Engineer: The target is the chaperonin-like RbcX protein from Streptophyta: MFVPGFGEKSPEAKAADSLHNFFTFTALKIVLSQLQSYNPDAYKDLMEFAQKSPLKDGDEFVHQLMRVSPQHKTLAMRILEVRSAYASEDFEWDNVQKLSKKRMEESNTKVLREFLQQSSGMS

The starting antibody Fv, with each chain numbered sequentially, is: VH: DVQLKQSGPGLVQPSQSLSITCTVSGFRSRLMVVHWVRQSPGKGLEWLGVILYDDEKAYNAAFISRLTISKDNSKSQVFFKMNSLQANDTGIYYCGRDKLTNSIAYWGQGTSVTVSS VL: DIQMTQTTSSLSASLGDRVTISCRASQDIKDKLNWYQQKPDGTVKLLIYYDGWQQSGVPSRFSGSGSGTDYSLTISNLEQEDIATYFCQQAYLAPLTFGGGTKLEIK

Backbone model:
Amino acid sequence: MFVPGFGEKSPEAKAADSLHNFFTFTALKIVLSQLQSYNPDAYKDLMEFAQKSPLKDGDEFVHQLMRVSPQHKTLAMRILEVRSAYASEDFEWDNVQKLSKKRMEESNTKVLREFLQQSSGMS
Amino acid sequence: DVQLKQSGPGLVQPSQSLSITCTVSGFRSRLMVVHWVRQSPGKGLEWLGVILYDDEKAYNAAFISRLTISKDNSKSQVFFKMNSLQANDTGIYYCGRDKLTNSIAYWGQGTSVTVSS
Amino acid sequence: DIQMTQTTSSLSASLGDRVTISCRASQDIKDKLNWYQQKPDGTVKLLIYYDGWQQSGVPSRFSGSGSGTDYSLTISNLEQEDIATYFCQQAYLAPLTFGGGTKLEIK
């Protein structure tokens, strides 16, 4: 179902795009952490590239990384493989729904309590 | 449930090789990062090495000359081989699956290894 | 190599107590500190990773804190099942290294 104000994509498709970028940059962080532990020279190279590159579009980030050198192409391939493995194995999909509901309930309660405390002083 | 099951001999003669197979089950991906750690009375817990999901490996420098880690992703198995065992290699050898952050979230049951004098 | 020190090798406490186990690194490890529980039967479980993040399924009475070189694991409302040896481990640089362990006993 199309919802006004979301353009041509459904709300779920927009959320999936956001998750795609989240997984890509989460994979970058994972690869950086592994390199920091096991291959400091590659860590420096990837960190330098990441500091100079926009962290907006994950696929564009990986595409540009592949073009820098054969060694950077290898790092880009690792990011893609880690992205897939993380999303399929370590990311707890069911917990996202549960945590989001809990966070909304707690936040709504806090916001309303703060309003009521301010309102009791306004009469 | 994720399980790591270890198999291999527990009694080894001096100068012989130790081989342990670690089989991972209960997880949806066969792409895995596995560490090897041993526990001995004299040195406590020692990290021996890791194999990453892309088969890249890192070894503790103290063991690199006699340690080989390999894996078969299609069988969800990781193989540990250490040569030239001596009495001070006696201990419990564990495999462990990483959360991709050098945090060993799931441990095998351990393989008790005795190097007889 | 980064040395991890747990100066207390054994600790006695009563049920319901709050206990704190300390761990010190020989250099800054950037909060990349894990805690493990080893039961008497040899079973090892990850409790806390990266200083304060709780592994799935771990009771909320386990918490981690610290920064730089000084870290601690706190167990509140101690229970019988918490009898174990607790190890810290730095996850920052290879070789990964462990503390010597702190054995927790109920008096």

Analyst: All structures and outcomes here are computed, with each verdict resting on a predicted interface score rather than an experiment.

Engineer: What does VH L52F, in CDR-H2, do in the first round?

Analyst: It gives a predicted gain and becomes the incumbent. The leucine rests against target Y38, while the phenylalanine also reaches target Q34, and neighbouring VH Y53 gains a hydrogen bond to that glutamine. The larger ring probably covers this patch more fully.

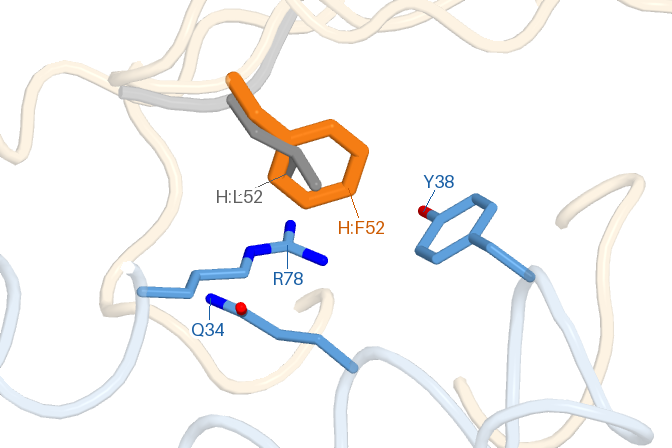
VH L52F is shown with the old side chain in gray, the new one in orange and target Q34, Y38 and R78 in blue. The close-ups each come from a single predicted structure, whose polar contacts are dashed; only those that persist from model to model count as bonds in the text.

Engineer: How about VH H35Y, in CDR-H1?

Analyst: That is inferior by the score, so histidine stays. Either residue only grazes target Y38, and the hydrogen bond from VH Y53 to target Q34 disappears. The added bulk may disturb nearby loops.

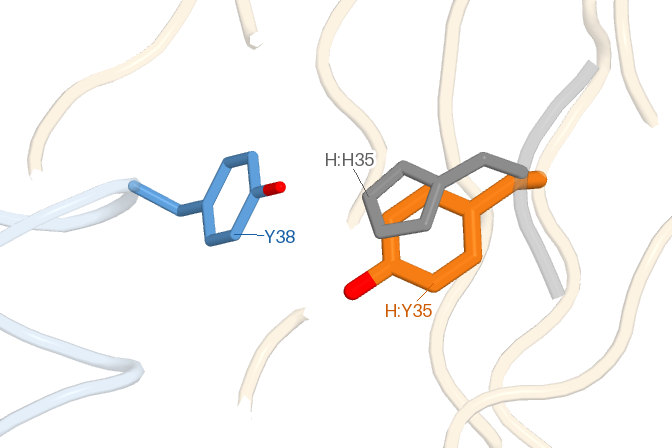
VH H35Y is shown with target Y38.

Engineer: And VL Y92S, in CDR-L3?

Analyst: It is predicted to diminish binding and is dropped. Serine keeps the backbone hydrogen bond to target S37 but loses the tyrosine's packing against target Q36, which suggests that the ring itself contributes.

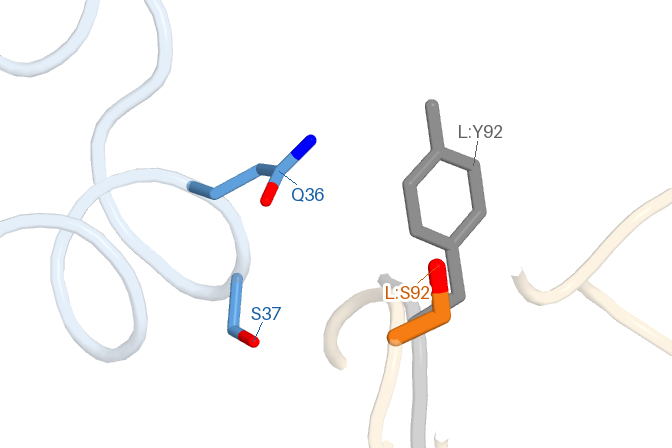
VL Y92S appears beside target Q36 and S37.

Engineer: What happens with VH L100Q, in CDR-H3?

Analyst: A predicted loss, so leucine remains. In this incumbent it lightly brushes target I30 and Q34, whereas glutamine finds no lasting partner. New packing between VH T101 and target S33 apparently does not compensate.

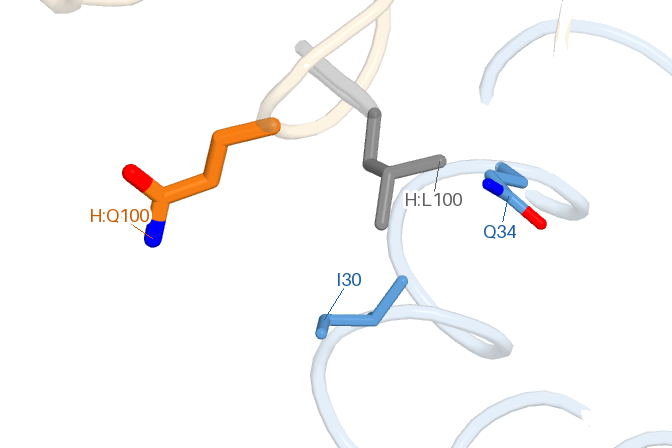
VH L100Q is drawn with target I30 and Q34.

Engineer: The next round combines VH L31F in CDR-H1 with VL L93R and VL L96S in CDR-L3. How does it fare?

Analyst: It is far inferior by the score and is discarded. In the incumbent, VH L31 lies against target A85, VL L93 skims target Q36 and S37, and VL L96 skims target Y38. The variant cannot be placed reliably, so contacts cannot explain the loss or single out a substitution.

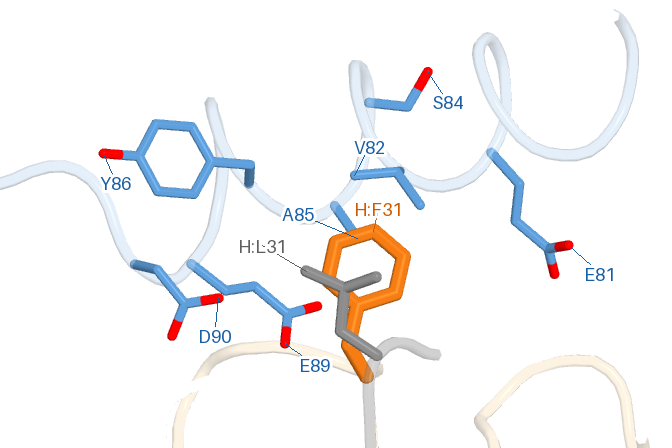
VH L31F, with the variant laid onto the earlier design's pose, is shown with target residues including E81, V82, A85 and E89.

Engineer: What about VH K99R, in CDR-H3?

Analyst: It is predicted to boost binding and carries forward. Lysine has no persistent contact, while arginine just reaches target D90. Its broad, positively charged tip may suit that acid, though so faint a contact explains little.

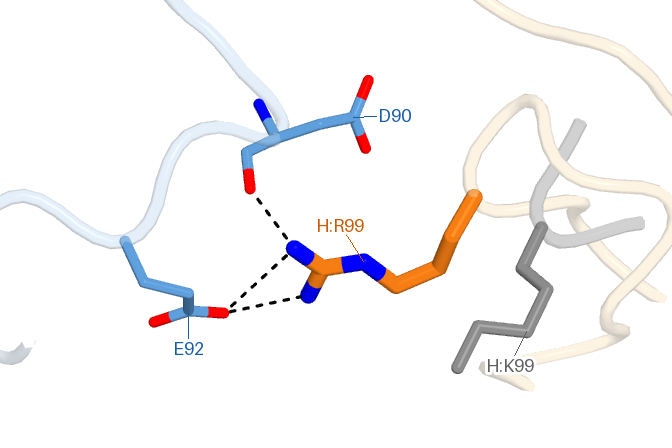
VH K99R appears with target D90 and E92.

Engineer: How do VH L31A, VH Y53S and VH L100V do together?

Analyst: That variant is expected to be a weaker binder, and the incumbent stands. VH A31 still sits against target A85. However, VH S53 trades the tyrosine's packing on target V82 for glancing contacts, and VH V100 loses the leucine's hold on target I30 and Y86. VL K32 also loses its hydrogen bond to target S33. Despite new packing by VH D54 and VH T101, the smaller side chains probably leave gaps, though their effects cannot be separated.

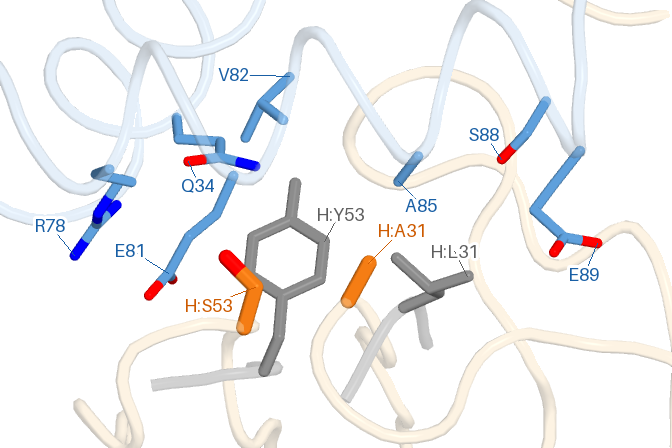
VH Y53S and VH L31A are shown with target residues including R78, E81, V82 and A85.

Engineer: And VH Y53F with VL S56Y, in CDR-L2, and VL A94H, in CDR-L3?

Analyst: The predicted loss is large, so none is kept. Beforehand, VH Y53 leans on target V82, VL S56 grazes target E92, and VL A94 nestles against target Y38 while sharing a backbone hydrogen bond with target S37. Histidine might crowd that close approach, but without a trustworthy model of the complex, any of these substitutions could be responsible.

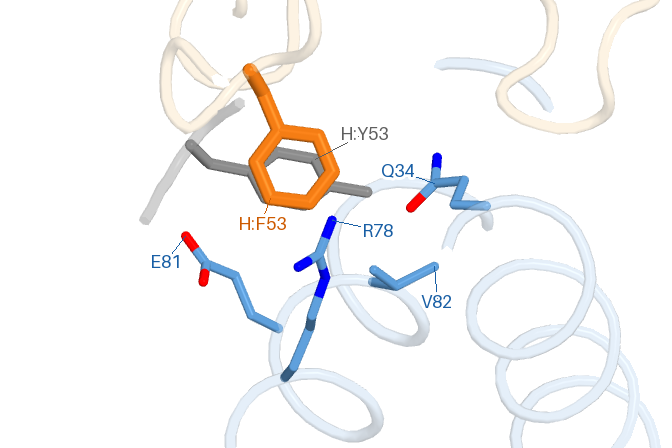
VH Y53F is drawn with target Q34, R78, E81 and V82.

Engineer: What comes of VH L31Y, VH E56D in CDR-H2 and VL K32R in CDR-L1?

Analyst: The combination is superior by the score and becomes the incumbent. Where leucine meets only target A85, VH Y31 spreads across target R78, E81, V82 and A85. VH D56 forms a salt bridge with target R78, which the longer glutamate does not. VL R32 keeps a hydrogen bond to target S33 and adds others to that residue's backbone and to target Q36 and S37.

The backbones of VH R28 and VH S29 also gain hydrogen bonds to target E89, while VH Y53 comes off target V82. Each substitution plausibly helps, but this round isolates none.

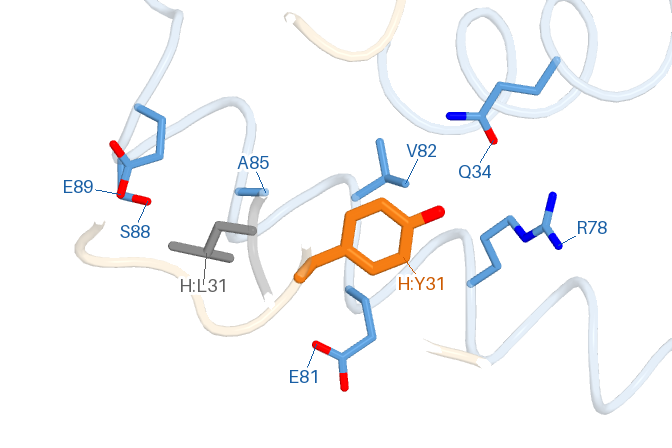
VH L31Y appears with target residues including R78, E81, V82 and A85.

Engineer: Next come VH R28S, VH D54W and VH N102L, one in each VH CDR. What is the verdict?

Analyst: The variant is expected to be a much weaker binder and is set aside. In the incumbent, the VH R28 backbone bonds to target E89, VH D54 pairs with target R78, and VH N102 hydrogen-bonds to target S37 and Y38. Replacing polar partners with hydrophobic ones could be costly, but the variant's placement is too uncertain to identify a cause.

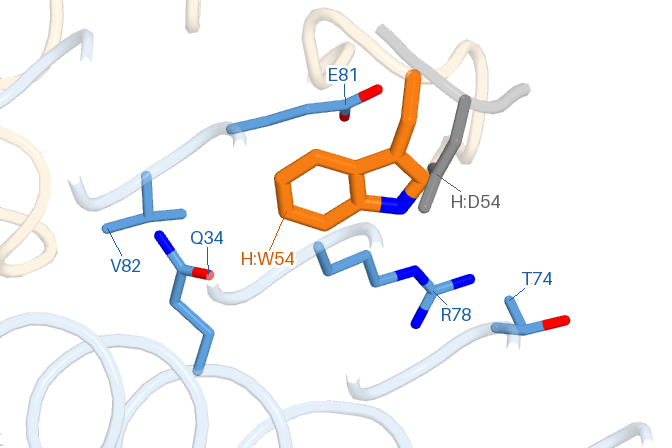
VH D54W is shown with target Q34, T74, R78, E81 and V82.

Engineer: What about VH S29K in CDR-H1, together with VH F52Q and VH D56W?

Analyst: They are predicted to diminish binding sharply, so the incumbent holds. They replace a serine lying against target A85 and E89, the ring covering target Q34 and Y38, and an acid paired with target R78. No dependable arrangement emerges for the variant, leaving each substitution's share unknown.

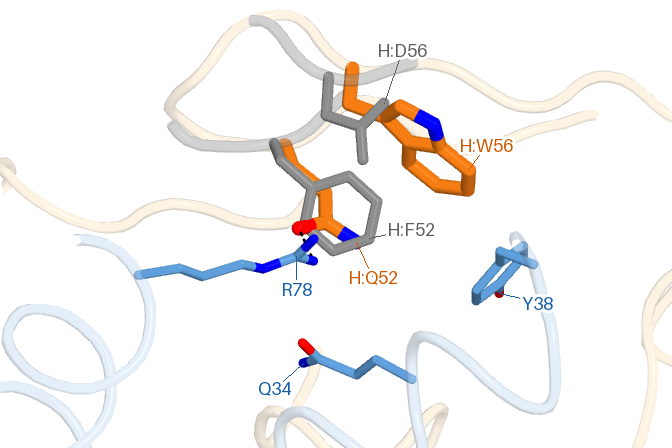
VH F52Q and VH D56W appear with target Q34, Y38 and R78.

Engineer: How does VL A91N, in CDR-L3, compare?

Analyst: It is about level by the score and is not adopted. Alanine's faint contact with target S37 becomes a backbone hydrogen bond, and VH L100 picks up packing against target A85. Extra contacts do not necessarily bring a predicted gain.

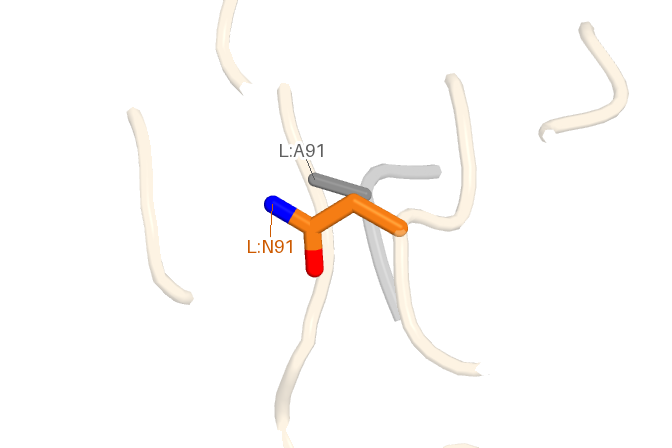
VL A91N is shown with no target residue near enough to draw.

Engineer: And VH Y31A by itself?

Analyst: It brings a predicted loss, so tyrosine stays. Broad packing along the target helix from R78 to A85 shrinks to light touches on E81 and A85. VH Y53 gains packing on target E81 and V82, and VH R97 replaces VH R99 as the partner of target D90, but that is apparently not enough. This supports a contribution from the tyrosine itself.

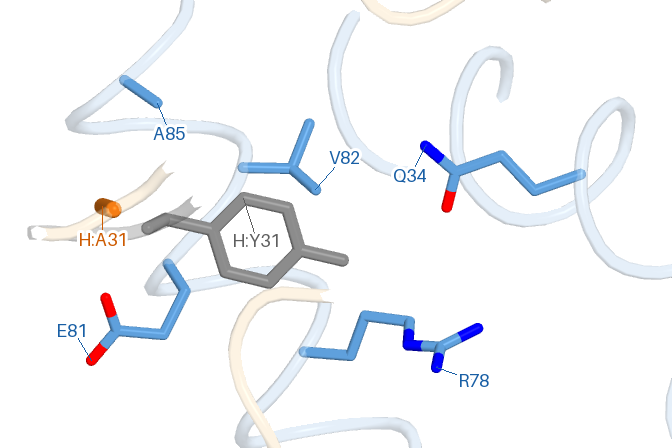
VH Y31A is drawn with target Q34, R78, E81, V82 and A85.

Engineer: What does VH L100K do?

Analyst: This variant is expected to be a stronger binder and takes over as the incumbent. Leucine contacts target I30 and Y86. On the target, lysine keeps I30, gives up Y86, adds packing against A85 and D90 and a backbone hydrogen bond to Q34, and forms salt bridges with E89 and D90. VH R97 also gains a salt bridge to target E89, while VH R99 loses its packing on target D90. Lysine seems to offer both a hydrocarbon stem and a positive tip that reaches the acids, a combination that leucine, glutamine and valine lack.

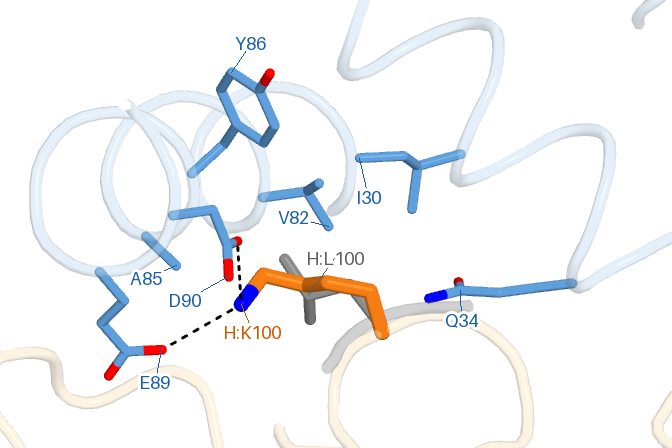
VH L100K appears with target residues including I30, Q34, A85, E89 and D90.

Engineer: And VH S29R?

Analyst: It is far inferior by the score, and serine is retained. The serine tucks against target A85 and E89, hydrogen-bonding to the latter through both backbone and side chain. Arginine holds no stable contact. Links from VH R30 to target E81, VH K100 to target Q34 and VH T101 to target I30 also vanish. A long side chain probably does not fit here despite the nearby acid, which is consistent with the round containing VH S29K.

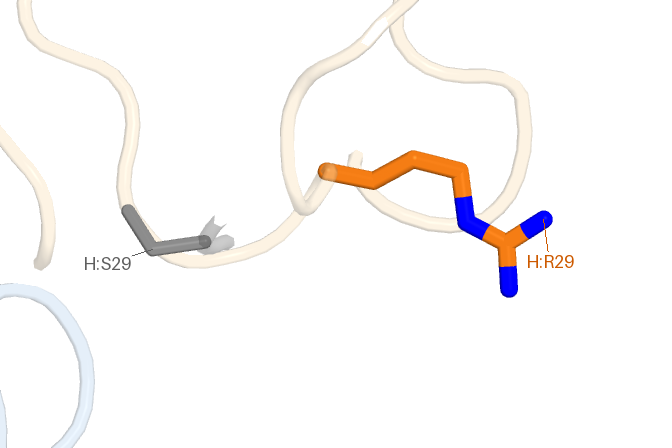
VH S29R is shown with the old binder laid onto the new pose and no target residue near enough to draw.

Engineer: Which design is best overall?

Analyst: The one carrying VH L31Y, L52F, E56D, K99R and L100K, plus VL K32R. It is far superior to the start by the score, and its interface is predicted with confidence.

Its sequence is: VH: DVQLKQSGPGLVQPSQSLSITCTVSGFRSRYMVVHWVRQSPGKGLEWLGVIFYDDDKAYNAAFISRLTISKDNSKSQVFFKMNSLQANDTGIYYCGRDRKTNSIAYWGQGTSVTVSS VL: DIQMTQTTSSLSASLGDRVTISCRASQDIKDRLNWYQQKPDGTVKLLIYYDGWQQSGVPSRFSGSGSGTDYSLTISNLEQEDIATYFCQQAYLAPLTFGGGTKLEIK

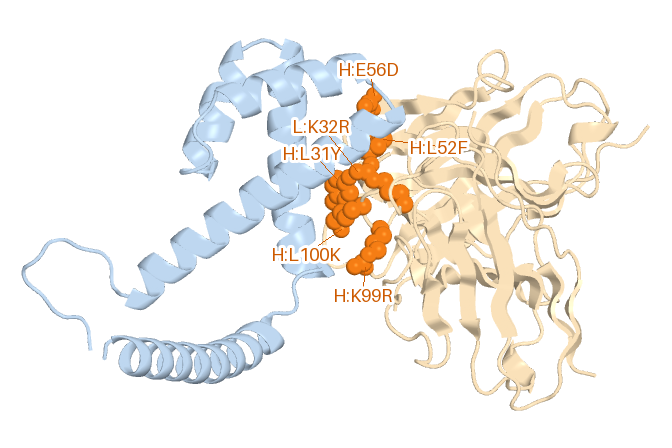
The whole final complex is shown with the target in pale blue, the binder in pale orange and side chains that differ from the start as orange spheres.

Engineer: So what does this target want from a binder?

Analyst: The predictions favor aromatic rings against its helices: VH Y31 over target E81, V82 and A85, VH F52 over target Q34 and Y38, and VL Y92 on target Q36. They also favor complementary charges with suitable reach, namely VH R97, R99 and K100 facing target E89 and D90, and VH D54 and D56 facing target R78. VL R32 and VH N102 supply hydrogen bonds along the target stretch from S33 to Y38. The roles of VH R97, the two aspartates and these hydrogen-bonding residues are less certain, since no round isolates them.

The predictions lean toward a small residue at VH 29, and more tentatively at VL 94. They argue against tyrosine at VH 35, trimming the rings at VH 31 or VL 92, and glutamine at VH 100. Positive charge near the target's acids is expected to help only where the side chain also fits.